Client: A lone tyrosine lies among the acidic residues of this site on a GAF domain-containing protein. What kind of minibinder suits that surface?

The target sequence is: MTAPRTVTVPTLDHGPVVMTEPAWCAGHADEPTELRCDTGHTGTPHPLMYEGLELAYSVPVQDPFAPSGRRSVGVLVELGPLANRLTPAELDVLAGLLVDYAGTLRRLARQLSALHAGEAR

The starting binder is: MEEIREFLKETFNSDSEEMLKFLKDAVEEILEEVKKSNLSRRLKRSYIRGEASFVVFYFKKEFGVNPEQTKKLSKFLLKVLYEEFKKM

Modelled complex:
């Protein structure tokens, strides 16, 4: 049995605001003070690392006070560069990482669908 | 500047002015573009992360650094860039 968690976050234009703290939110420590419309939640990041490079970055996000499009929870996906000639072994390693990462994205998609179903209620 | 020079000594055992200039110019260029942008704060953070990943990619190509050094560079660049972004 759990009560909804809340958090109070300072804003530049509306003083402190109270938000529901989603279970997936990683917290607000070290966040700079922003405008209310830019204040929100960031979850646990899921990077794809290959040879020290960050080839992808996926993270749950939500900005409850934004104008539109960002008020519901979403997963922000960022892709990085790779332009290398690879040996067969290196290519096999990369392939394994990409297969694993696709699995991560599919799990995030299921989580997002569940969260959206909760929002519709 | 001194922060970048110290990082290069610690991570690459290097006092290369070429490496220093590369990173200094990149940081300045990214922050200038962020200042000019009309993106939301969240998208500015994403822009920074994306540009940092390209800087790391090109640095690795130019100077031939190993994966451990590459990872440390990525963390260092993001730290420097986000510290400056918080001030904007």
């Amino acid at each position: 049995m759990t009560a909804p968690r809340t958090v109070t976050v300072p804003t530049l234009d509306h003083g402190p605001v109270v938000m529901t703290e989603p279970a997936w939110c990683a917290g607000h420590a070290d966040e700079p003070t922003e405008l209310r419309c830019d204040t929100g939640h960031t979850g646990t990041p899921h990077p794809l690392m290959y040879e020290g490079l960050e080839l992808a970055y996926s993270v749950p996000v939500q900005d409850p006070f934004a104008p539109s499009g960002r008020r519901s929870v979403g997963v922000l996906v960022e892709l990085g560069p790779l332009a290398n000639r690879l040996t067969p072994a290196e290519l096999d390693v990369l392939a394994g990482l990409l297969v694993d990462y696709a699995g991560t994205l599919r799990r995030l998609a299921r989580q997002l669908s569940a969260l959206h179903a909760g929002e519709a209620r | 500047m001194e922060e970048i020079r110290e990082f290069l000594k610690e991570t690459f055992n290097s006092d290369s002015e070429e490496m220093l200039k590369f990173l200094k110019d990149a940081v300045e260029e990214i922050l200038e573009e962020v200042k000019k942008s009309n993106l939301s704060r969240r998208l500015k953070r994403s822009y920074i992360r994306g540009e940092a990943s390209f800087v790391v990619f090109y640095f690795k190509k130019e100077f031939g650094v190993n994966p451990e050094q590459t990872k440390k560079l990525s963390k260092f660049l993001l730290k420097v860039l986000y510290e400056e972004f918080k001030k904007m």

Consultant: Every structure and outcome here is computed, and none rests on a binding measurement. The binder's third helix makes most of the contacts, setting arginines against target E34, E54 and D63, and phenylalanines against the loop around target P81. Each design is compared with the parent sequence, meaning the best one so far.

Client: Binder K71, in helix 4, only grazes target G52. What does K71Y do?

Consultant: It is expected to leave affinity about the same, so K71 stays. The tyrosine rests against target M49, but that nonpolar contact seems to add little.

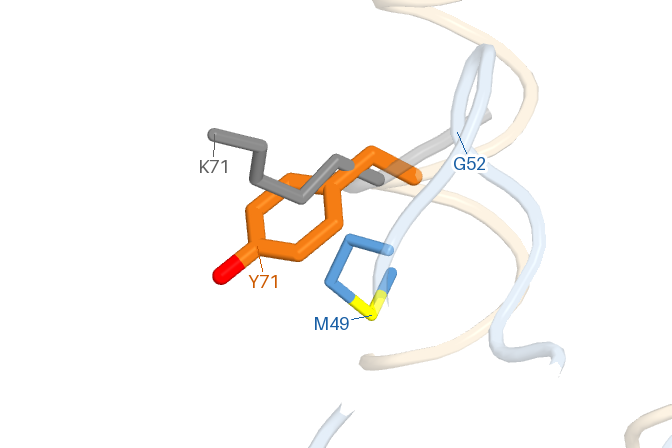
K71Y near target M49 and G52, with the old side chain gray, the new one orange and target residues blue. These views use one predicted model apiece and draw its polar contacts as dashes; the discussion ignores those that don't recur across predictions.

Client: And S53N? In helix 3, this serine brushes target E54, G80 and P81.

Consultant: That replacement is predicted to stabilize the complex and enters the parent sequence. N53 hydrogen-bonds to target E54, probably because its longer amide side chain reaches a carboxylate that serine only approaches.

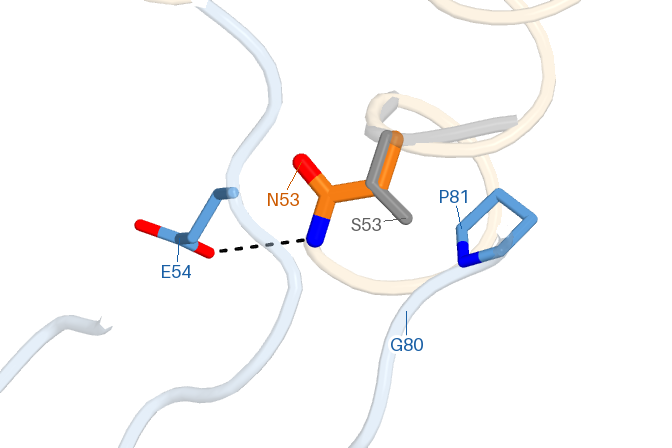
S53N beside target E54, G80 and P81.

Client: Binder R49, a turn away, forms a salt bridge with target E54 and lies against Y57, that lone tyrosine. What about R49F?

Consultant: It is expected to reduce affinity sharply, and R49 is kept. The binder can no longer be placed reliably. Phenylalanine could in principle stack on a tyrosine, but it offers the nearby acids no charge or hydrogen bonds, which may be the trouble.

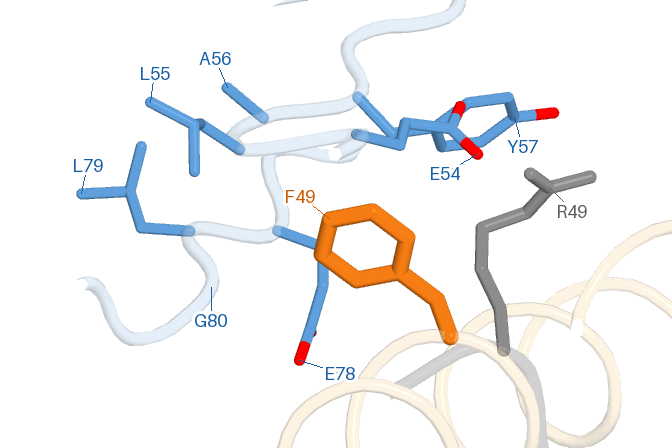
R49F among target residues including E54, Y57 and E78.

Client: Farther along helix 3, K60 leans on target L53. How does K60V fare?

Consultant: Predicted stability hardly moves, and the parent sequence stands. The shorter valine makes no lasting contact with the target, suggesting that the lysine's packing is dispensable.

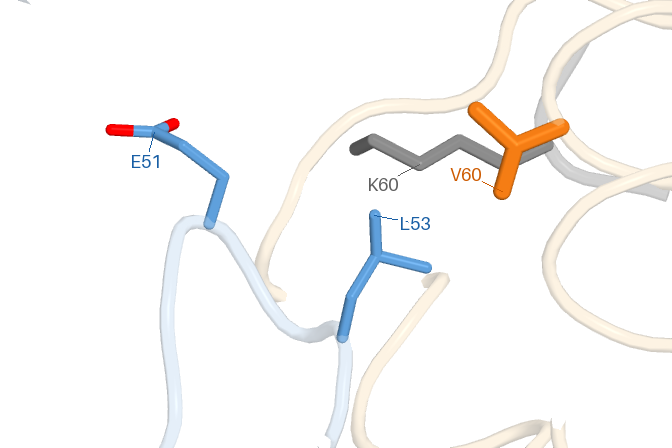
K60V near target E51 and L53.

Client: What of F57L+T70A? F57 in helix 3 covers target L53, P81, L82 and A83, while T70 in helix 4 meets target G52 and L53.

Consultant: No real change in affinity is expected, so the pair is set aside. L57 retains target P81, and A70 retains target G52. Binder N53 gains packing against target P81, as does binder K61 against target A83. However, K61 loses its hydrogen bond to target N84, and binder K60 leaves target L53. The gains and losses may cancel.

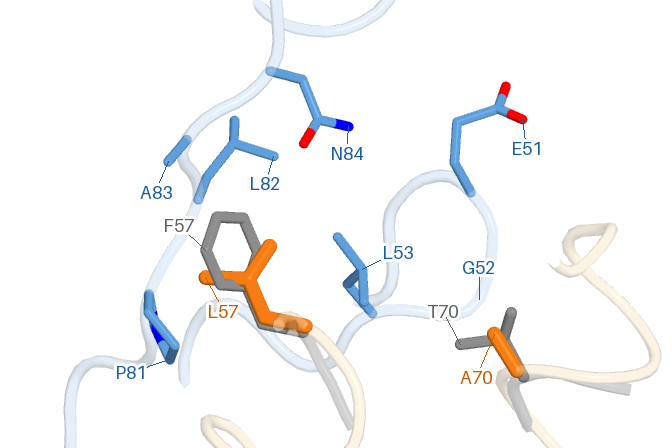
F57L+T70A with target G52, L53 and P81 through N84.

Client: Near the end of helix 4, K86 touches target P32. What happens with K86R?

Consultant: The complex is predicted to be about as stable as before, and K86 remains. Arginine only skims target D30 and P32, apparently finding no firm partner for its charge.

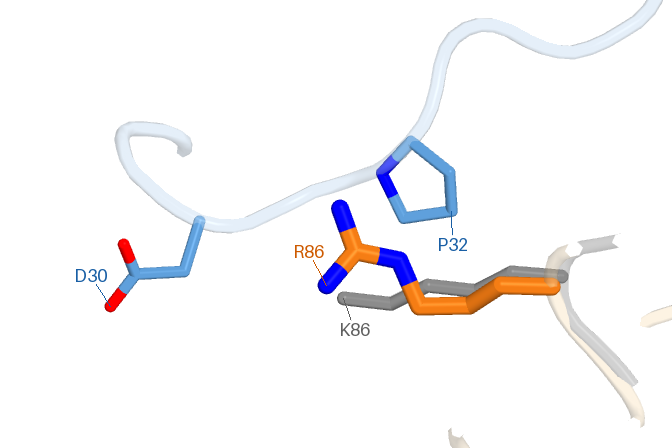
K86R near target D30 and P32.

Client: K61 in helix 3 hydrogen-bonds to target N84 and the backbone of target A83. What does K61T bring?

Consultant: Expected affinity is much the same, so the parent sequence keeps lysine. Threonine has no persistent target contact. Those hydrogen bonds may be worth little because water can replace them.

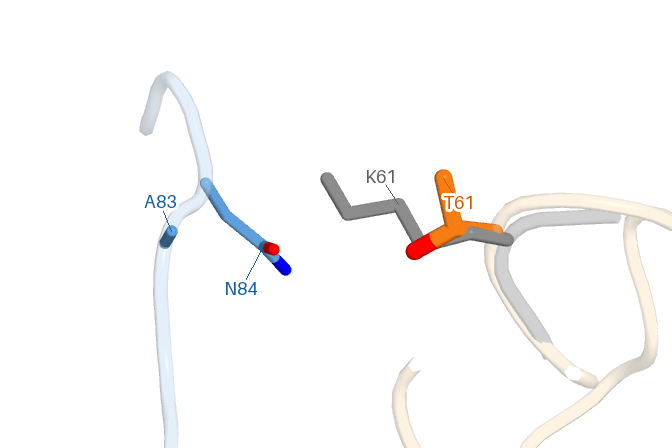
K61T beside target A83 and N84.

Client: And F54V, where the ring in helix 3 sits against target P81?

Consultant: This design is predicted to be neutral for stability and is not carried forward. Valine scarcely reaches the proline, so close packing by F54 appears optional.

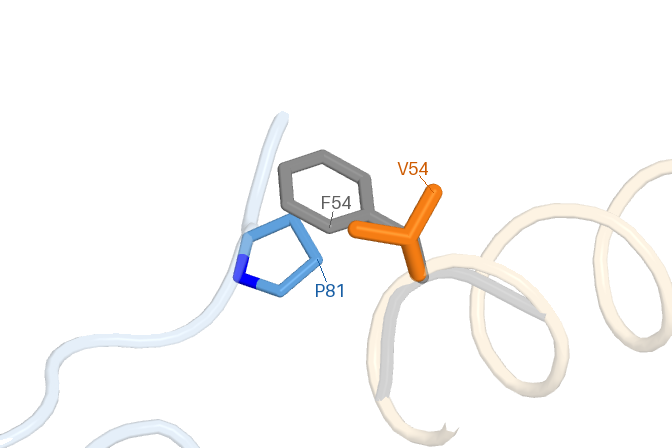
F54V beside target P81.

Client: S40, in the binder loop before helix 3, has only glancing contact with target D38 and R70. What about S40Y?

Consultant: It is expected to enhance affinity, and this design becomes the parent sequence. Y40 lies against target R70, plausibly because an aromatic ring suits arginine's flat, charged group. Binder R49 also gains a salt bridge to target E78.

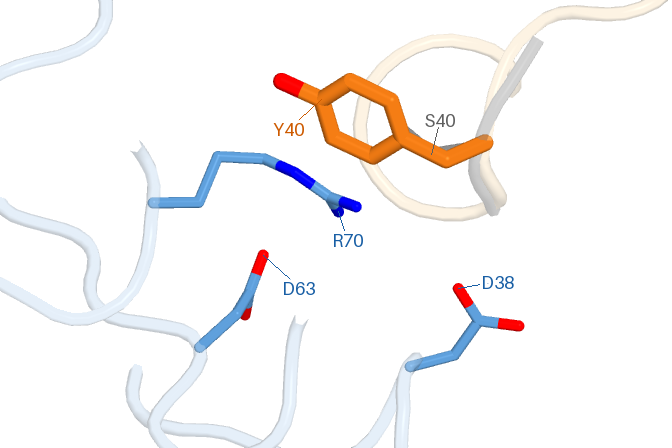
S40Y with target D38, D63 and R70.

Client: Binder K61 still bonds to target N84 and the A83 backbone. How does K61S compare?

Consultant: Predicted stability is essentially unchanged, and K61 stays. Serine, like threonine, loses steady contact, which again suggests these bonds contribute little.

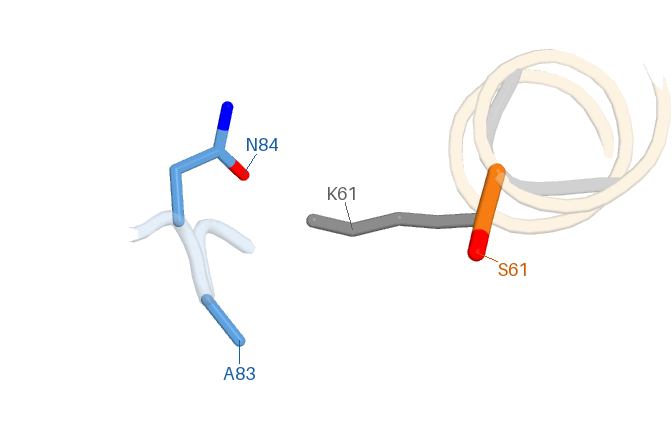
K61S beside target A83 and N84.

Client: What about L43F+R49K in helix 3? L43 grazes target L76, while R49 pairs with target E54 and E78 and rests on target Y57.

Consultant: Together they are predicted to destabilize the complex severely, and neither is kept. No dependable binding arrangement emerges. Lysine preserves the charge but lacks arginine's broad hydrogen-bonding group, while the bulkier F43 might crowd the interface. This design cannot separate those explanations.

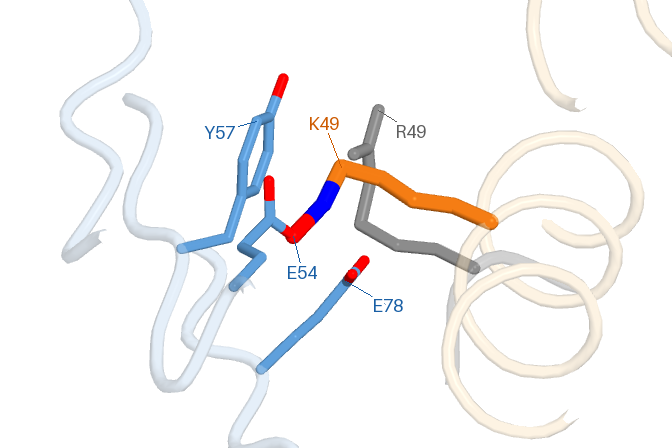
R49K with target E54, Y57 and E78.

Client: And R49N alone, starting from those same contacts with target E54, Y57 and E78?

Consultant: It is expected to reduce affinity greatly, so the parent sequence stands. The binder's placement is again uncertain. Polarity alone seems insufficient, as a short, neutral amide has neither arginine's reach nor its charge.

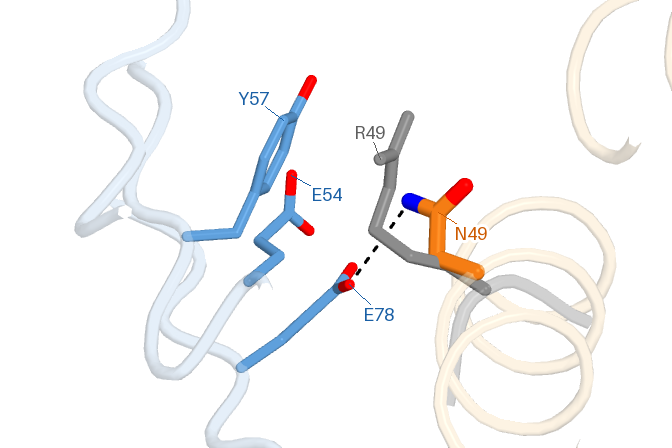
R49N with target E54, Y57 and E78.

Client: S46 in helix 3 nestles against target E78 and hydrogen-bonds to it. What does S46Y do?

Consultant: The replacement is predicted to destabilize the complex and is dropped. Tyrosine packs against target Y57, V59 and L76, and the backbone of binder G50 now bonds to target E78. But the serine's bond is gone, binder R45 and R49 lose their salt bridges to target E34 and E78 respectively, and binder R42 leaves target L76. The large ring probably shifts the helix, disturbing its polar contacts.

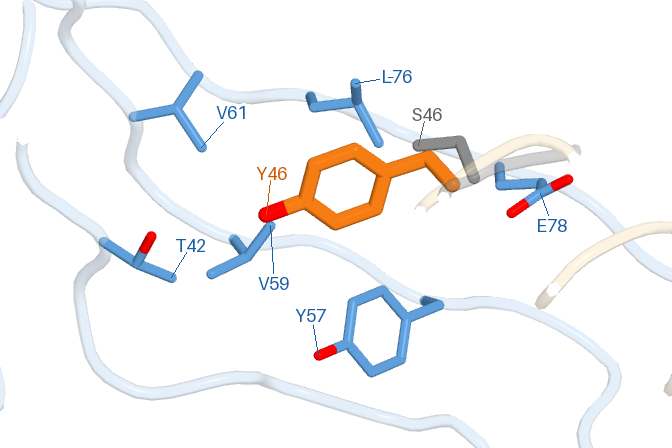
S46Y among target residues including Y57, V59, L76 and E78.

Client: What does R49F do in the present parent sequence, with Y40 in place and the arginine contacting target E54, Y57 and E78?

Consultant: Here too it is expected to reduce affinity steeply, and arginine stays. There is no trustworthy placement from which to read contacts. Binder Y40 apparently cannot make up for the missing arginine.

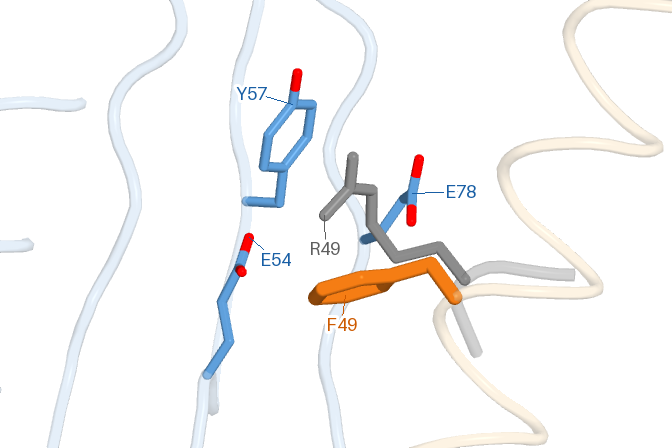
R49F with target E54, Y57 and E78.

Client: And K60N, at the binder lysine that rests on target L53?

Consultant: Stability is predicted to hold roughly level, leaving the parent sequence as it is. Asparagine finds no steady partner. The salt bridge from binder R49 to target E78 also disappears, hinting that this particular pairing is not essential.

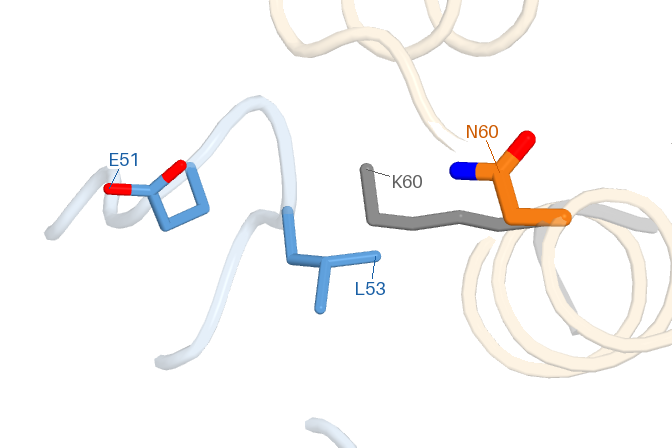
K60N near target E51 and L53.

Client: How about F54Y+F57L? Binder F54 meets target P81, and binder F57 spans target P81, L82 and A83.

Consultant: The pair is expected to enhance affinity and joins the parent sequence. Y54 stays on target P81, while L57 touches target L53 and P81. Binder N53 and K61 add packing against target P81 and A83, respectively. The helix may fit this loop more snugly, but neither replacement appears alone, and F57L was neutral alongside T70A, so the credit belongs to the pair.

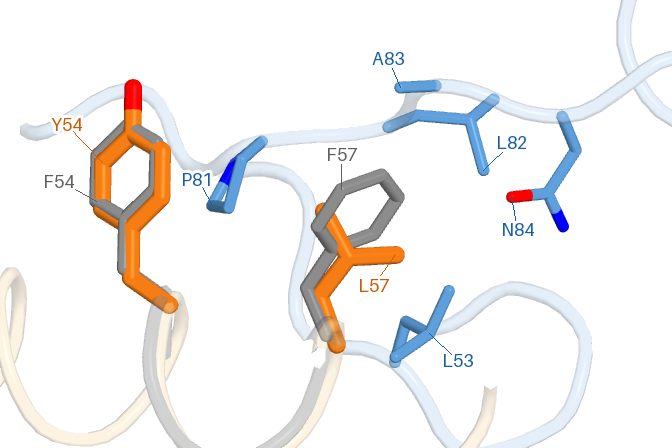
F54Y+F57L with target L53 and P81 through N84.

Client: What of Y40L+K61R? Binder Y40 lies on target R70, while binder K61 packs against target A83 and bonds to its backbone and to target N84.

Consultant: This design is predicted to destabilize the complex, so both are discarded. L40 only brushes target D38 and P67, and R61 keeps target A83 but loses N84. Nearby contacts rearrange, with binder L43 reaching target R70 and binder R42 leaving target L76. Losing the ring is a plausible cause, given the S40Y result, but an effect of R61 cannot be excluded.

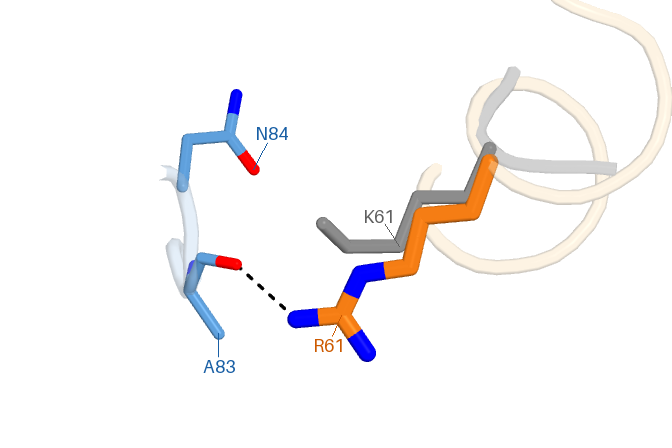
K61R beside target A83 and N84.

Client: Back in helix 4, K71 lightly touches target M49 and G52. What about K71Q?

Consultant: No appreciable shift in affinity is expected, and K71 is retained. Glutamine makes the same faint contacts, consistent with a peripheral position.

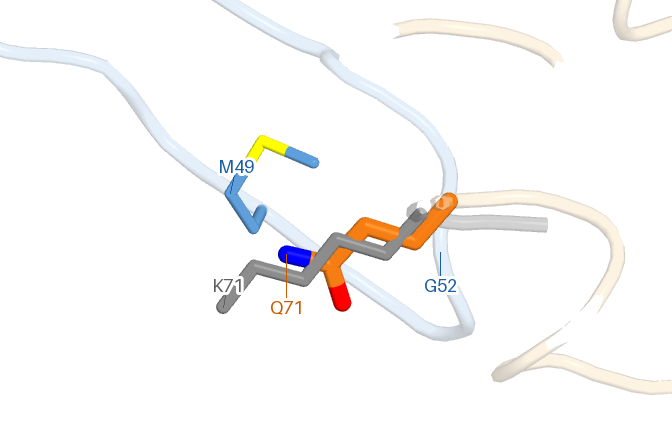
K71Q near target M49 and G52.

Client: Which design is best overall?

Consultant: The one carrying S40Y+S53N+F54Y+F57L. Together these are expected to enhance affinity greatly over the starting binder, and the interface is modelled with confidence.

Its sequence is: MEEIREFLKETFNSDSEEMLKFLKDAVEEILEEVKKSNLYRRLKRSYIRGEANYVVLYFKKEFGVNPEQTKKLSKFLLKVLYEEFKKM

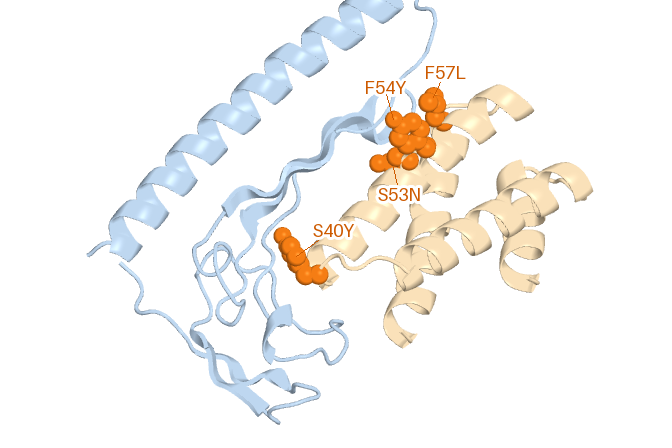
The whole final complex, with the target pale blue, the binder pale orange and side chains that differ from the start as orange spheres.

Client: So what does this target want from a binder?

Consultant: The predictions favor a helix that presents arginines to the target's acids. The clearest case is binder R49, against target E54 and Y57. Binder R41 and R45 pair with target E34, and binder R42 with target D63, although no replacement probes their importance.

They also favor compact hydrogen-bonding side chains, with binder S46 facing target E78 and binder N53 facing target E54. Around that polar center, they prefer tyrosine at binder position 40 against target R70, and binder Y54 and L57 together at the nonpolar patch of target P81 and L53.

Binder positions 60, 61, 71 and 86 tolerate the single replacements tried, without predicted gain. The predictions argue against giving up R49, putting a bulky ring at position 46, or combining Y40L with K61R.